Redesigning a minibinder against a glutaredoxin domain protein

The starting design is a helical minibinder of 73 residues that lays its second and third helices against a glutaredoxin domain-containing protein from Chloroflexota.

Starting design: SPNPKVEEIIGIFEKLKEGGLDDPNAAGKALGEIAAIAEDDEDAKAVYKFIKDIILKNIEKQAKKYKKKKKKN

Target: MPNTEQPPADGVAIVYTHPTCGYCVLLKEDLSKDQIEYREIDVSKEPEKWSEVERLSGGDKITPVMVTATGEVEIGYKGIGCNYG

The predicted pose of the binder on its target:
């Protein structure tokens, strides 16, 4: 089964990022290019959010992690991310 | 006339090539540093875009060799 989550309440994708991870930059570039609205959660500024990242990713401190507007969870950028654990 | 931002970006990429170009973690972190340096400099942005393409192509090759190891055996 695809990895799914409750869709964000406002229909806006959520992207968990870390400023030292270039894959987050690439994901944000692609989302902007495709005019996809998203809310960014910078885990370096909100370290308590790592617990959500770990829950969504199945245990990894990895960025980026995105919950799409429809509740699909995408781990990494094209499957590739930065691990901080 | 050397551009210090371009020199810094090249230095990061050269160091990555020495030990980490096929390591997704090292490559991603180097790319983040490079993108930040290039943010407001057009020459540095051009070098960043060139290096980005190289890094991504190499990572995609390594990801295929690692396979789609998500849900496996």
């Amino acid at each position: 089964m695809p990895n799914t989550e409750q869709p964000p309440a406002d229909g806006v994708a959520i992207v968990y990022t870390h400023p030292t991870c270039g894959y987050c930059v690439l994901l944000k570039e692609d989302l902007s290019k495709d005019q996809i609205e998203y809310r960014e959660i910078d885990v370096s500024k909100e370290p308590e959010k790592w617990s959500e990242v770990e829950r969504l990713s199945g245990g990894d401190k990895i960025t980026p992690v995105m919950v799409t507007a429809t509740g699909e969870v995408e781990i990494g950028y094209k499957g590739i991310g930065c691990n901080y654990g | 006339s050397p551009n210090p931002k371009v020199e810094e970006i090249i230095g990061i990429f050269e160091k990555l090539k020495e030990g980490g170009l096929d390591d997704p973690n090292a490559a991603g972190k180097a790319l983040g540093e490079i993108a930040a340096i290039a943010e407001d400099d057009e020459d540095a942005k051009a070098v960043y875009k060139f290096i980005k393409d190289i890094i991504l192509k190499n990572i995609e090759k390594q990801a295929k060799k690692y396979k789609k190891k998500k849900k496996k055996n």

Binder helix 2 meets the target's helical residues G22, Y23, V25 and L26 and its loop residues C82 to Y84. Helix 3 reaches target L26, E29 and I80. Every structure and every verdict on binding here comes from prediction, with nothing measured. Swaps always name binder residues, and each variant is built on and compared with the reference, the best design so far.

1. What does N25D/K72N do? In helix 2, N25 rests against target C82 and N83 and hydrogen-bonds to the latter's backbone, while K72 has no lasting contact. The modelled interface improves, and both swaps enter the reference. D25 keeps the hydrogen bond but loses the packing, while binder P24 gains target I80 and binder I59 gains target Y23. These new contacts may explain the gain, though neither swap is isolated.

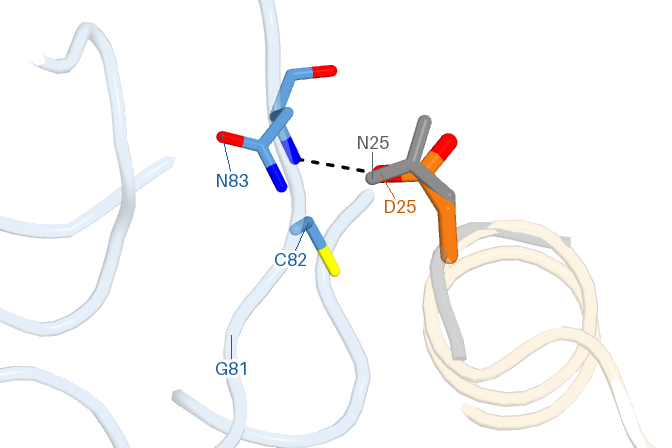
N25D beside target G81, C82 and N83, with the old side chain gray, the new one orange and target residues blue. The close-ups each come from a single predicted structure, whose polar contacts are dashed; the text goes by what most predictions agree on, which may be fewer bonds.

2. How does K29Y/I59F fare? K29 lies against target C82 and Y84 and bonds to the N83 backbone; I59, in helix 3, touches target Y23 and I80. The predicted loss is large. Y29 preserves the lysine's contacts, but F59 only grazes its partners, suggesting that a rigid ring fits here less well than branched isoleucine.

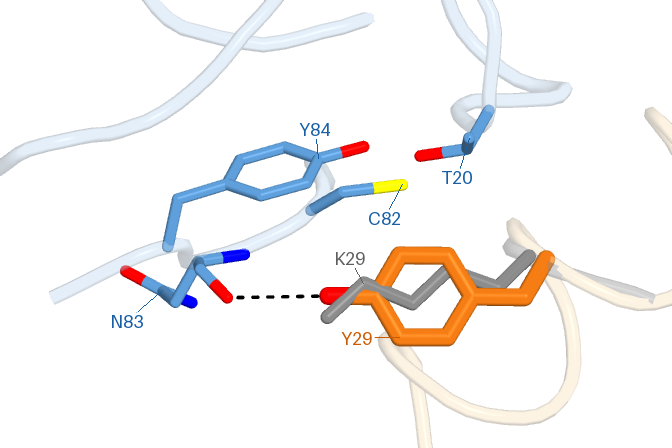
K29Y with target T20, C82, N83 and Y84.

3. What follows from A27S/L31W/L56E? A27 brushes target Y23, L31 covers target G22 and L26, and L56 touches target L26 and Y77. The variant is predicted to bind more weakly. S27 and W31 keep similar contacts, and binder I59 trades target I80 for Y77. E56 hydrogen-bonds to target Y77 but brings its negative charge near target D30, a repulsion that may contribute.

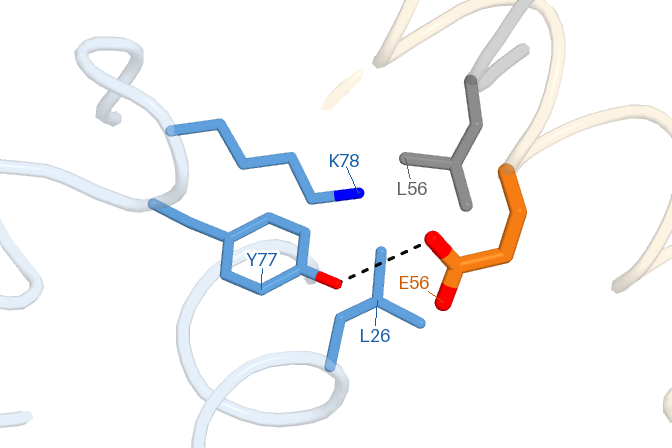
L56E with target L26, Y77 and K78.

4. And G28F/G32K, both in helix 2? The backbone of G28 hydrogen-bonds to target G22 and Y23, and G32 skims target T20 to G22. The modelled interface deteriorates sharply, with no reliable placement of the binder. Glycines let backbones approach closely, so one or both new side chains probably leave the helix no room to settle.

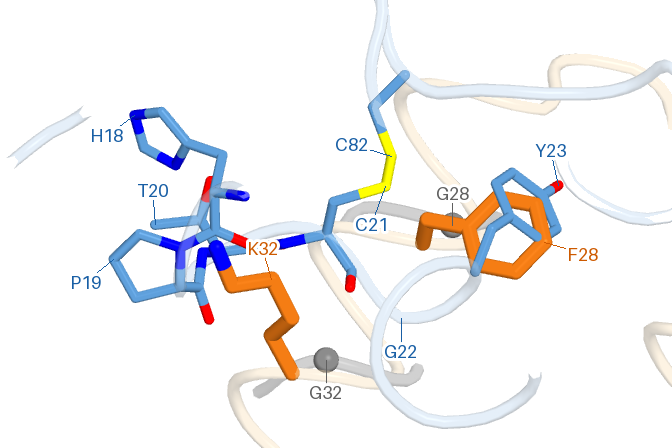
G28F/G32K laid onto the earlier design's pose, near target H18 to Y23 and C82.

5. What comes of A27V/E60D? A27 just reaches target Y23, and E60, in helix 3, has no regular partner. The pair is predicted to improve binding and is carried forward. V27 still only brushes target Y23, while binder D60 forms a salt bridge with target K78. Binder I59 gains target Y77, though binder G28 loses its bond to target Y23. The bridge or a small shift in packing could be responsible.

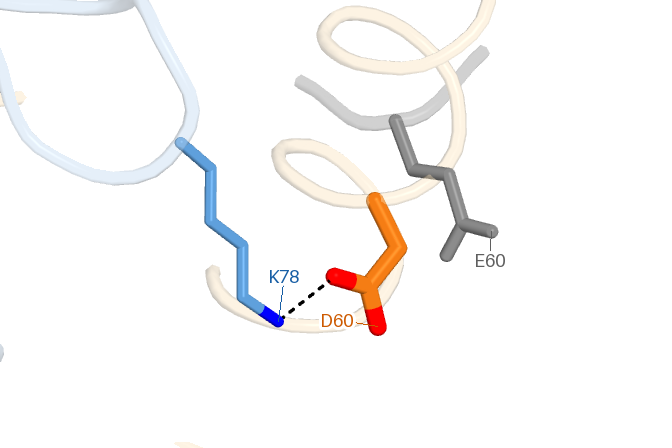
E60D with target K78.

6. Does K17Q/D43E matter? Neither K17 in helix 1 nor D43 in helix 3 holds a contact with the target. Predicted binding is essentially unchanged, so the reference stands. The new residues also stay clear of the target, which probably explains the indifference.

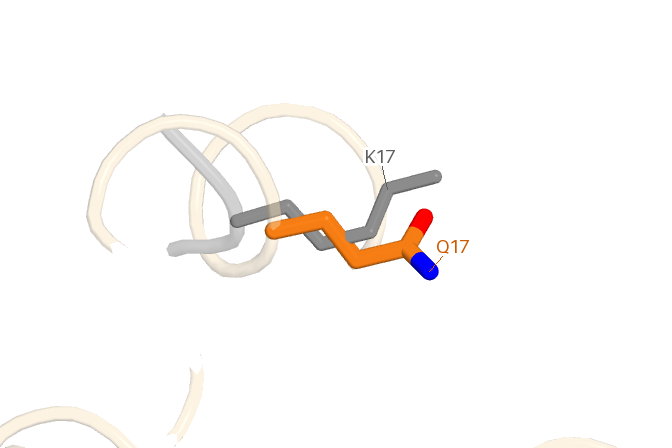
K17Q, with no target residue near enough to draw.

7. What about F50A/L56V in helix 3? F50 has no lasting target contact, while L56 touches target L26 and Y77. The modelled interface holds level, and neither swap is kept. The shorter V56 still reaches target L26 but loses Y77, so that second contact appears dispensable.

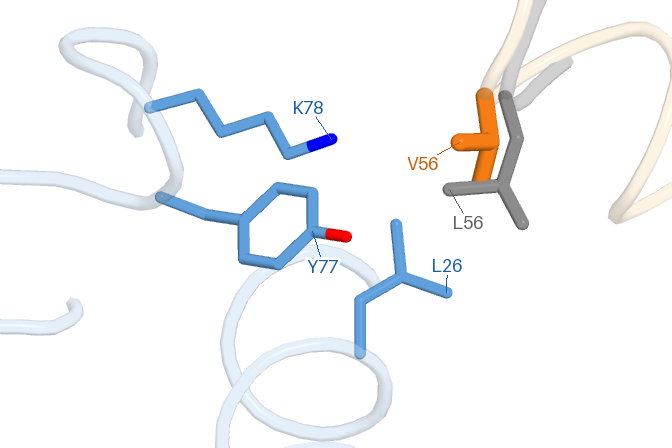
L56V with target L26, Y77 and K78.

8. What is the effect of L31A/K70A? L31 covers target G22 and L26, and K70, near the binder's end, has no partner in this reference. The variant is predicted to bind far worse. A31 loses target L26 and scarcely meets G22, while binder L56 loses target Y77. Removing leucine's hydrophobic bulk probably leaves a gap in the middle of the interface.

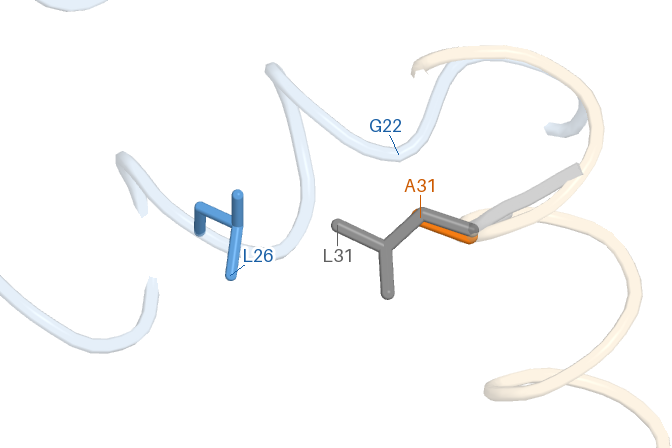
L31A with target G22 and L26.

9. How does K52R/D60R compare? K52, in helix 3, lies along target L26 and forms a salt bridge with target E29; binder D60 pairs with target K78. There is no clear predicted gain or loss, and the reference stays. R52 does both of lysine's jobs, as suits another long, positive side chain. R60 loses the bridge to target K78, which therefore seems optional.

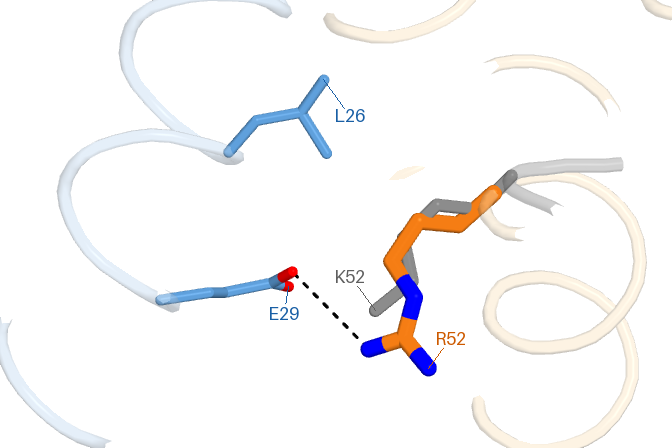
K52R with target L26 and E29.

10. What happens with D25N/Q62D? D25 bonds to the backbone of target N83, and Q62, in helix 3, grazes target I80. Predicted binding stays about the same, and the swaps are dropped. N25 keeps the bond and adds packing against target N83, D62 has no lasting contact, and binder L56 loses target L26. Either short polar residue seems to serve at 25, which cautions against crediting aspartate for the first variant's gain.

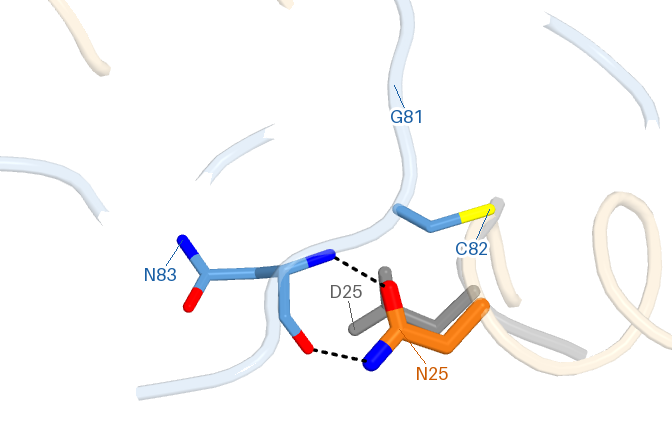
D25N with target G81, C82 and N83.

11. Where does D25E/K52Y lead? D25 holds the backbone of target N83, and K52 engages target L26 and E29. The result is a large predicted loss. The longer E25 gives up the hydrogen bond. Y52 still touches target L26 and bonds to target D30, but cannot form the salt bridge, and binder L56 loses target L26. With two polar anchors gone together, either could account for the drop.

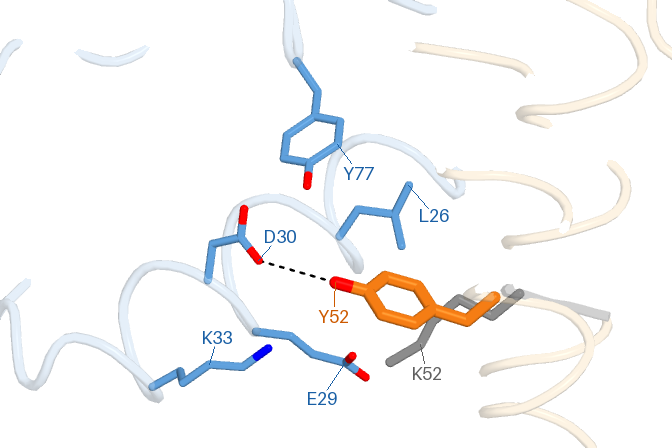
K52Y with target L26, E29, D30, K33 and Y77.

12. What does L31K/D60E bring? L31 sits over target G22 and L26, and binder D60 pairs with target K78. The swaps are predicted to impair binding severely, and the model finds no dependable arrangement for the complex. Since E60 merely restores the starting residue, the likelier cause is K31, which would put a charge into a hydrophobic contact.

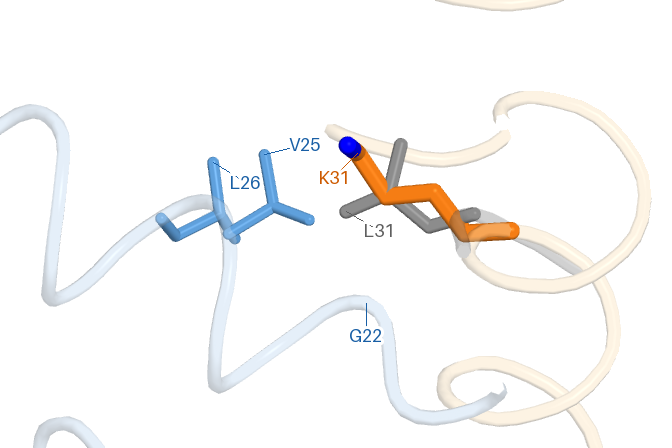
L31K with target G22, V25 and L26.

13. How does K29T/Y48K turn out? K29 now rests against target Y84, and Y48, in helix 3, hydrogen-bonds to target E29. The modelled interface deteriorates. T29 loses target Y84 and only skims T20, while K48 makes a salt bridge with target E29. The new charge pair apparently cannot make up for the shorter reach at 29, the missing ring at 48, or both.

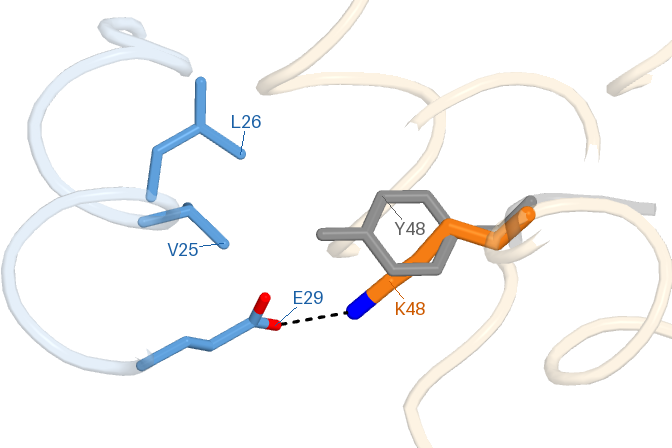
Y48K with target V25, L26 and E29.

14. And V27I/L31Y? V27 brushes target Y23, while L31 covers target G22 and L26. This variant is predicted to bind much more weakly. Both new residues keep the same partners, so the contacts do not explain the result. Still, every replacement of L31 has come with a predicted loss, hinting that leucine's size and shape matter.

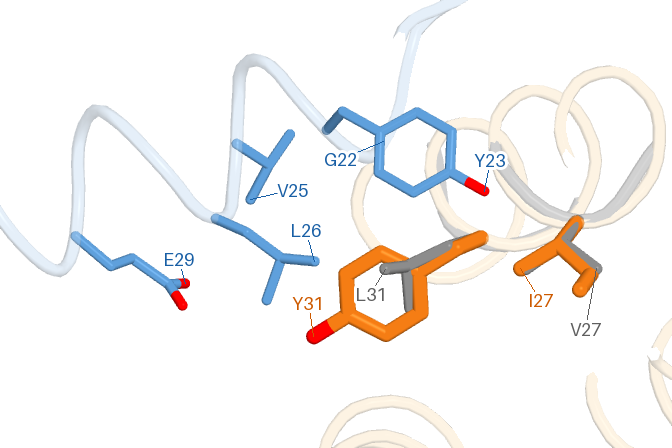
L31Y and V27I with target G22, Y23, V25, L26 and E29.

15. What does A35V/A63V/N72M change? A35, in helix 2, touches target V25, A63 grazes target K78 and I80, and N72 has no partner. Predicted binding hardly moves, leaving the reference in place. V35 keeps target V25, V63 skims only target K78, and M72 stays free. Binder K29 regains target C82 and the N83 backbone without evident benefit. Position 35 seems to accept either small hydrophobic residue.

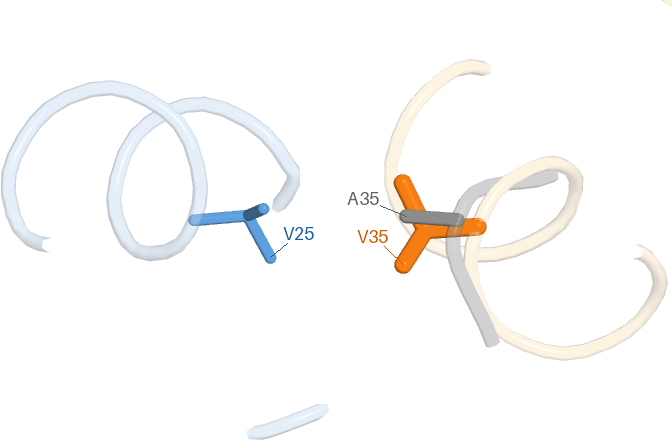
A35V with target V25.

16. What results from V27T/A35V/K52W? V27 is at the edge of target Y23, A35 meets target V25, and K52 engages target L26 and E29. The design is predicted to bind worse. T27 and V35 keep their partners, and binder G28 and K29 recover contacts. W52 spreads over target V25, L26 and E29 without a salt bridge, while binder L31 loses target L26 and binder Y48 loses its bond to target E29. The bulky ring probably unsettles its neighbours as well as removing the charge.

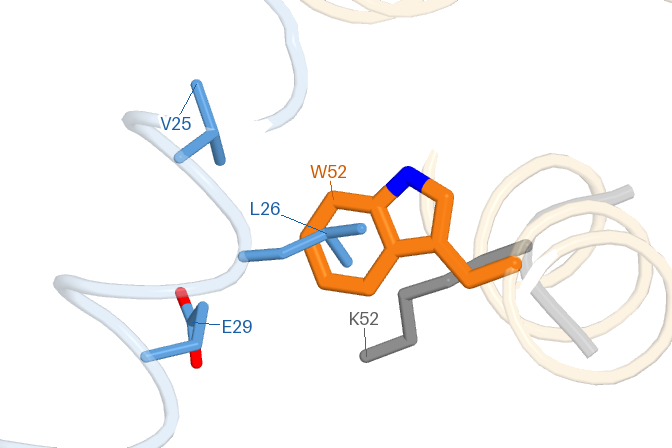
K52W with target V25, L26 and E29.

17. How does Y48H/I59V perform? Y48 bonds to target E29, and I59 now nestles among target Y23, Y77, K78 and I80. A steep predicted loss follows. H48 has no lasting contact, and V59 loses target Y23 and I80, although binder A63 and Y66 pick up target I80 and G79 respectively. Both replacements are shorter, so lost reach at either site is a plausible cause.

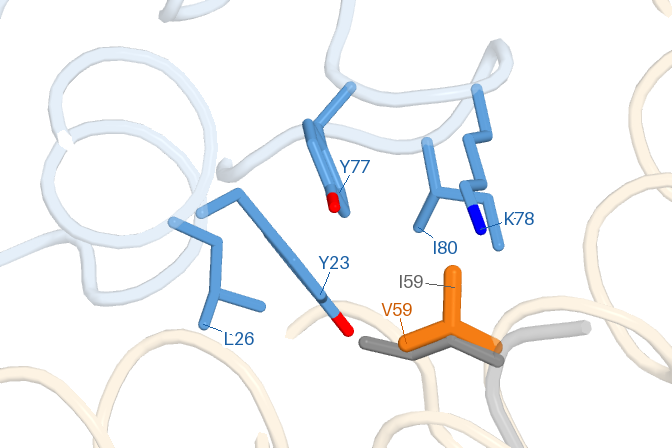
I59V with target Y23, L26, Y77, K78 and I80.

18. What about D22E/E33I/Q62L? Binder D22, in a loop, and E33, in helix 2, have no regular partners, while Q62 grazes target I80. The variant is predicted to bind more tightly and becomes the reference. E22 stays free, I33 brushes target T20, and L62 brushes target Y23 and I80. Binder K29 regains target C82 and N83, and binder A63 gains target I80. Three contacts go: binder P24 with target I80, binder I59 with target Y23, and binder D60 with target K78. A more hydrophobic rim may help, but no single swap can take the credit.

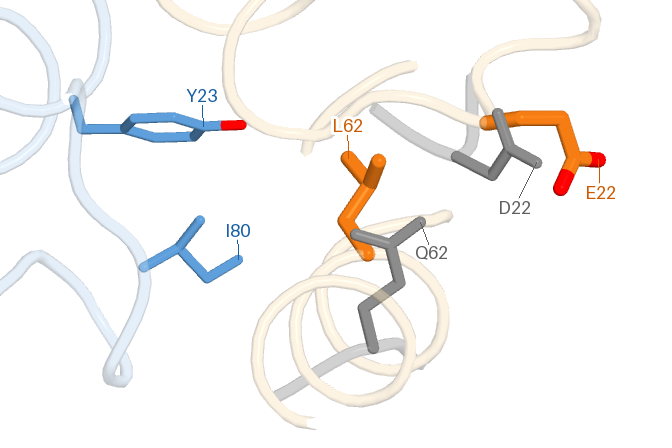
Q62L and D22E with target Y23 and I80.

19. What does K52F/L56V do? K52 engages target L26 and E29, and L56 touches target L26 and Y77. The pair is predicted to impair binding. F52 lies against target V25 and L26 with no salt bridge, V56 keeps only target L26, and binder L31 loses both target G22 and L26. Because L56V was tolerated in variant 7, the phenylalanine is the likelier cause.

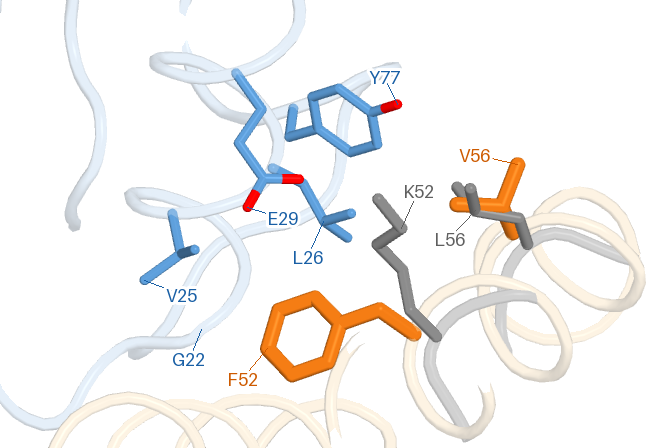
K52F and L56V with target G22, V25, L26, E29 and Y77.

The best design overall is variant 18, which carries D22E/N25D/A27V/E33I/E60D/Q62L/K72N. It has a confidently modelled interface and is predicted to bind far better than the start.

Final design: SPNPKVEEIIGIFEKLKEGGLEDPDAVGKALGIIAAIAEDDEDAKAVYKFIKDIILKNIDKLAKKYKKKKKNN

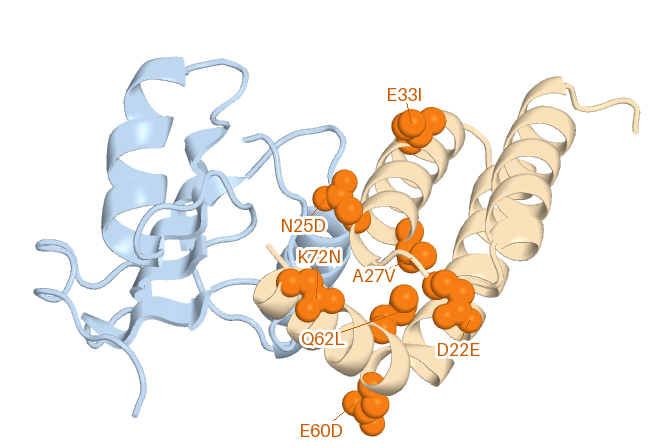
The final complex, with the target pale blue, the binder pale orange and side chains that differ from the start as orange spheres.

Although the swaps always came in groups, the predictions favor a consistent pattern. In binder helix 2, that means glycines at 28 and 32 close to target G22, leucine at 31 over target G22 and L26, and a small hydrophobic residue at 35 against target V25. The backbone of binder P24 bonds to target Y23. Aspartate or asparagine at binder 25 holds the target N83 backbone, and lysine at binder 29 reaches target C82 to Y84.

In helix 3, the predictions favor tyrosine at 48 and lysine or arginine at 52 for target E29, leucine or valine at 56 for target L26, and isoleucine at 59 beside target I80. In the final model, binder A63 and Y66 add cover around target I80, and binder K70 forms a salt bridge with target D60. Hydrophobic rim residues at 33 and 62 may also help. The changes to avoid, on these predictions, are bulk at the two glycines, replacement of L31 or I59, aromatic rings at 52, glutamate at 25, and a negative charge at 56 near target D30.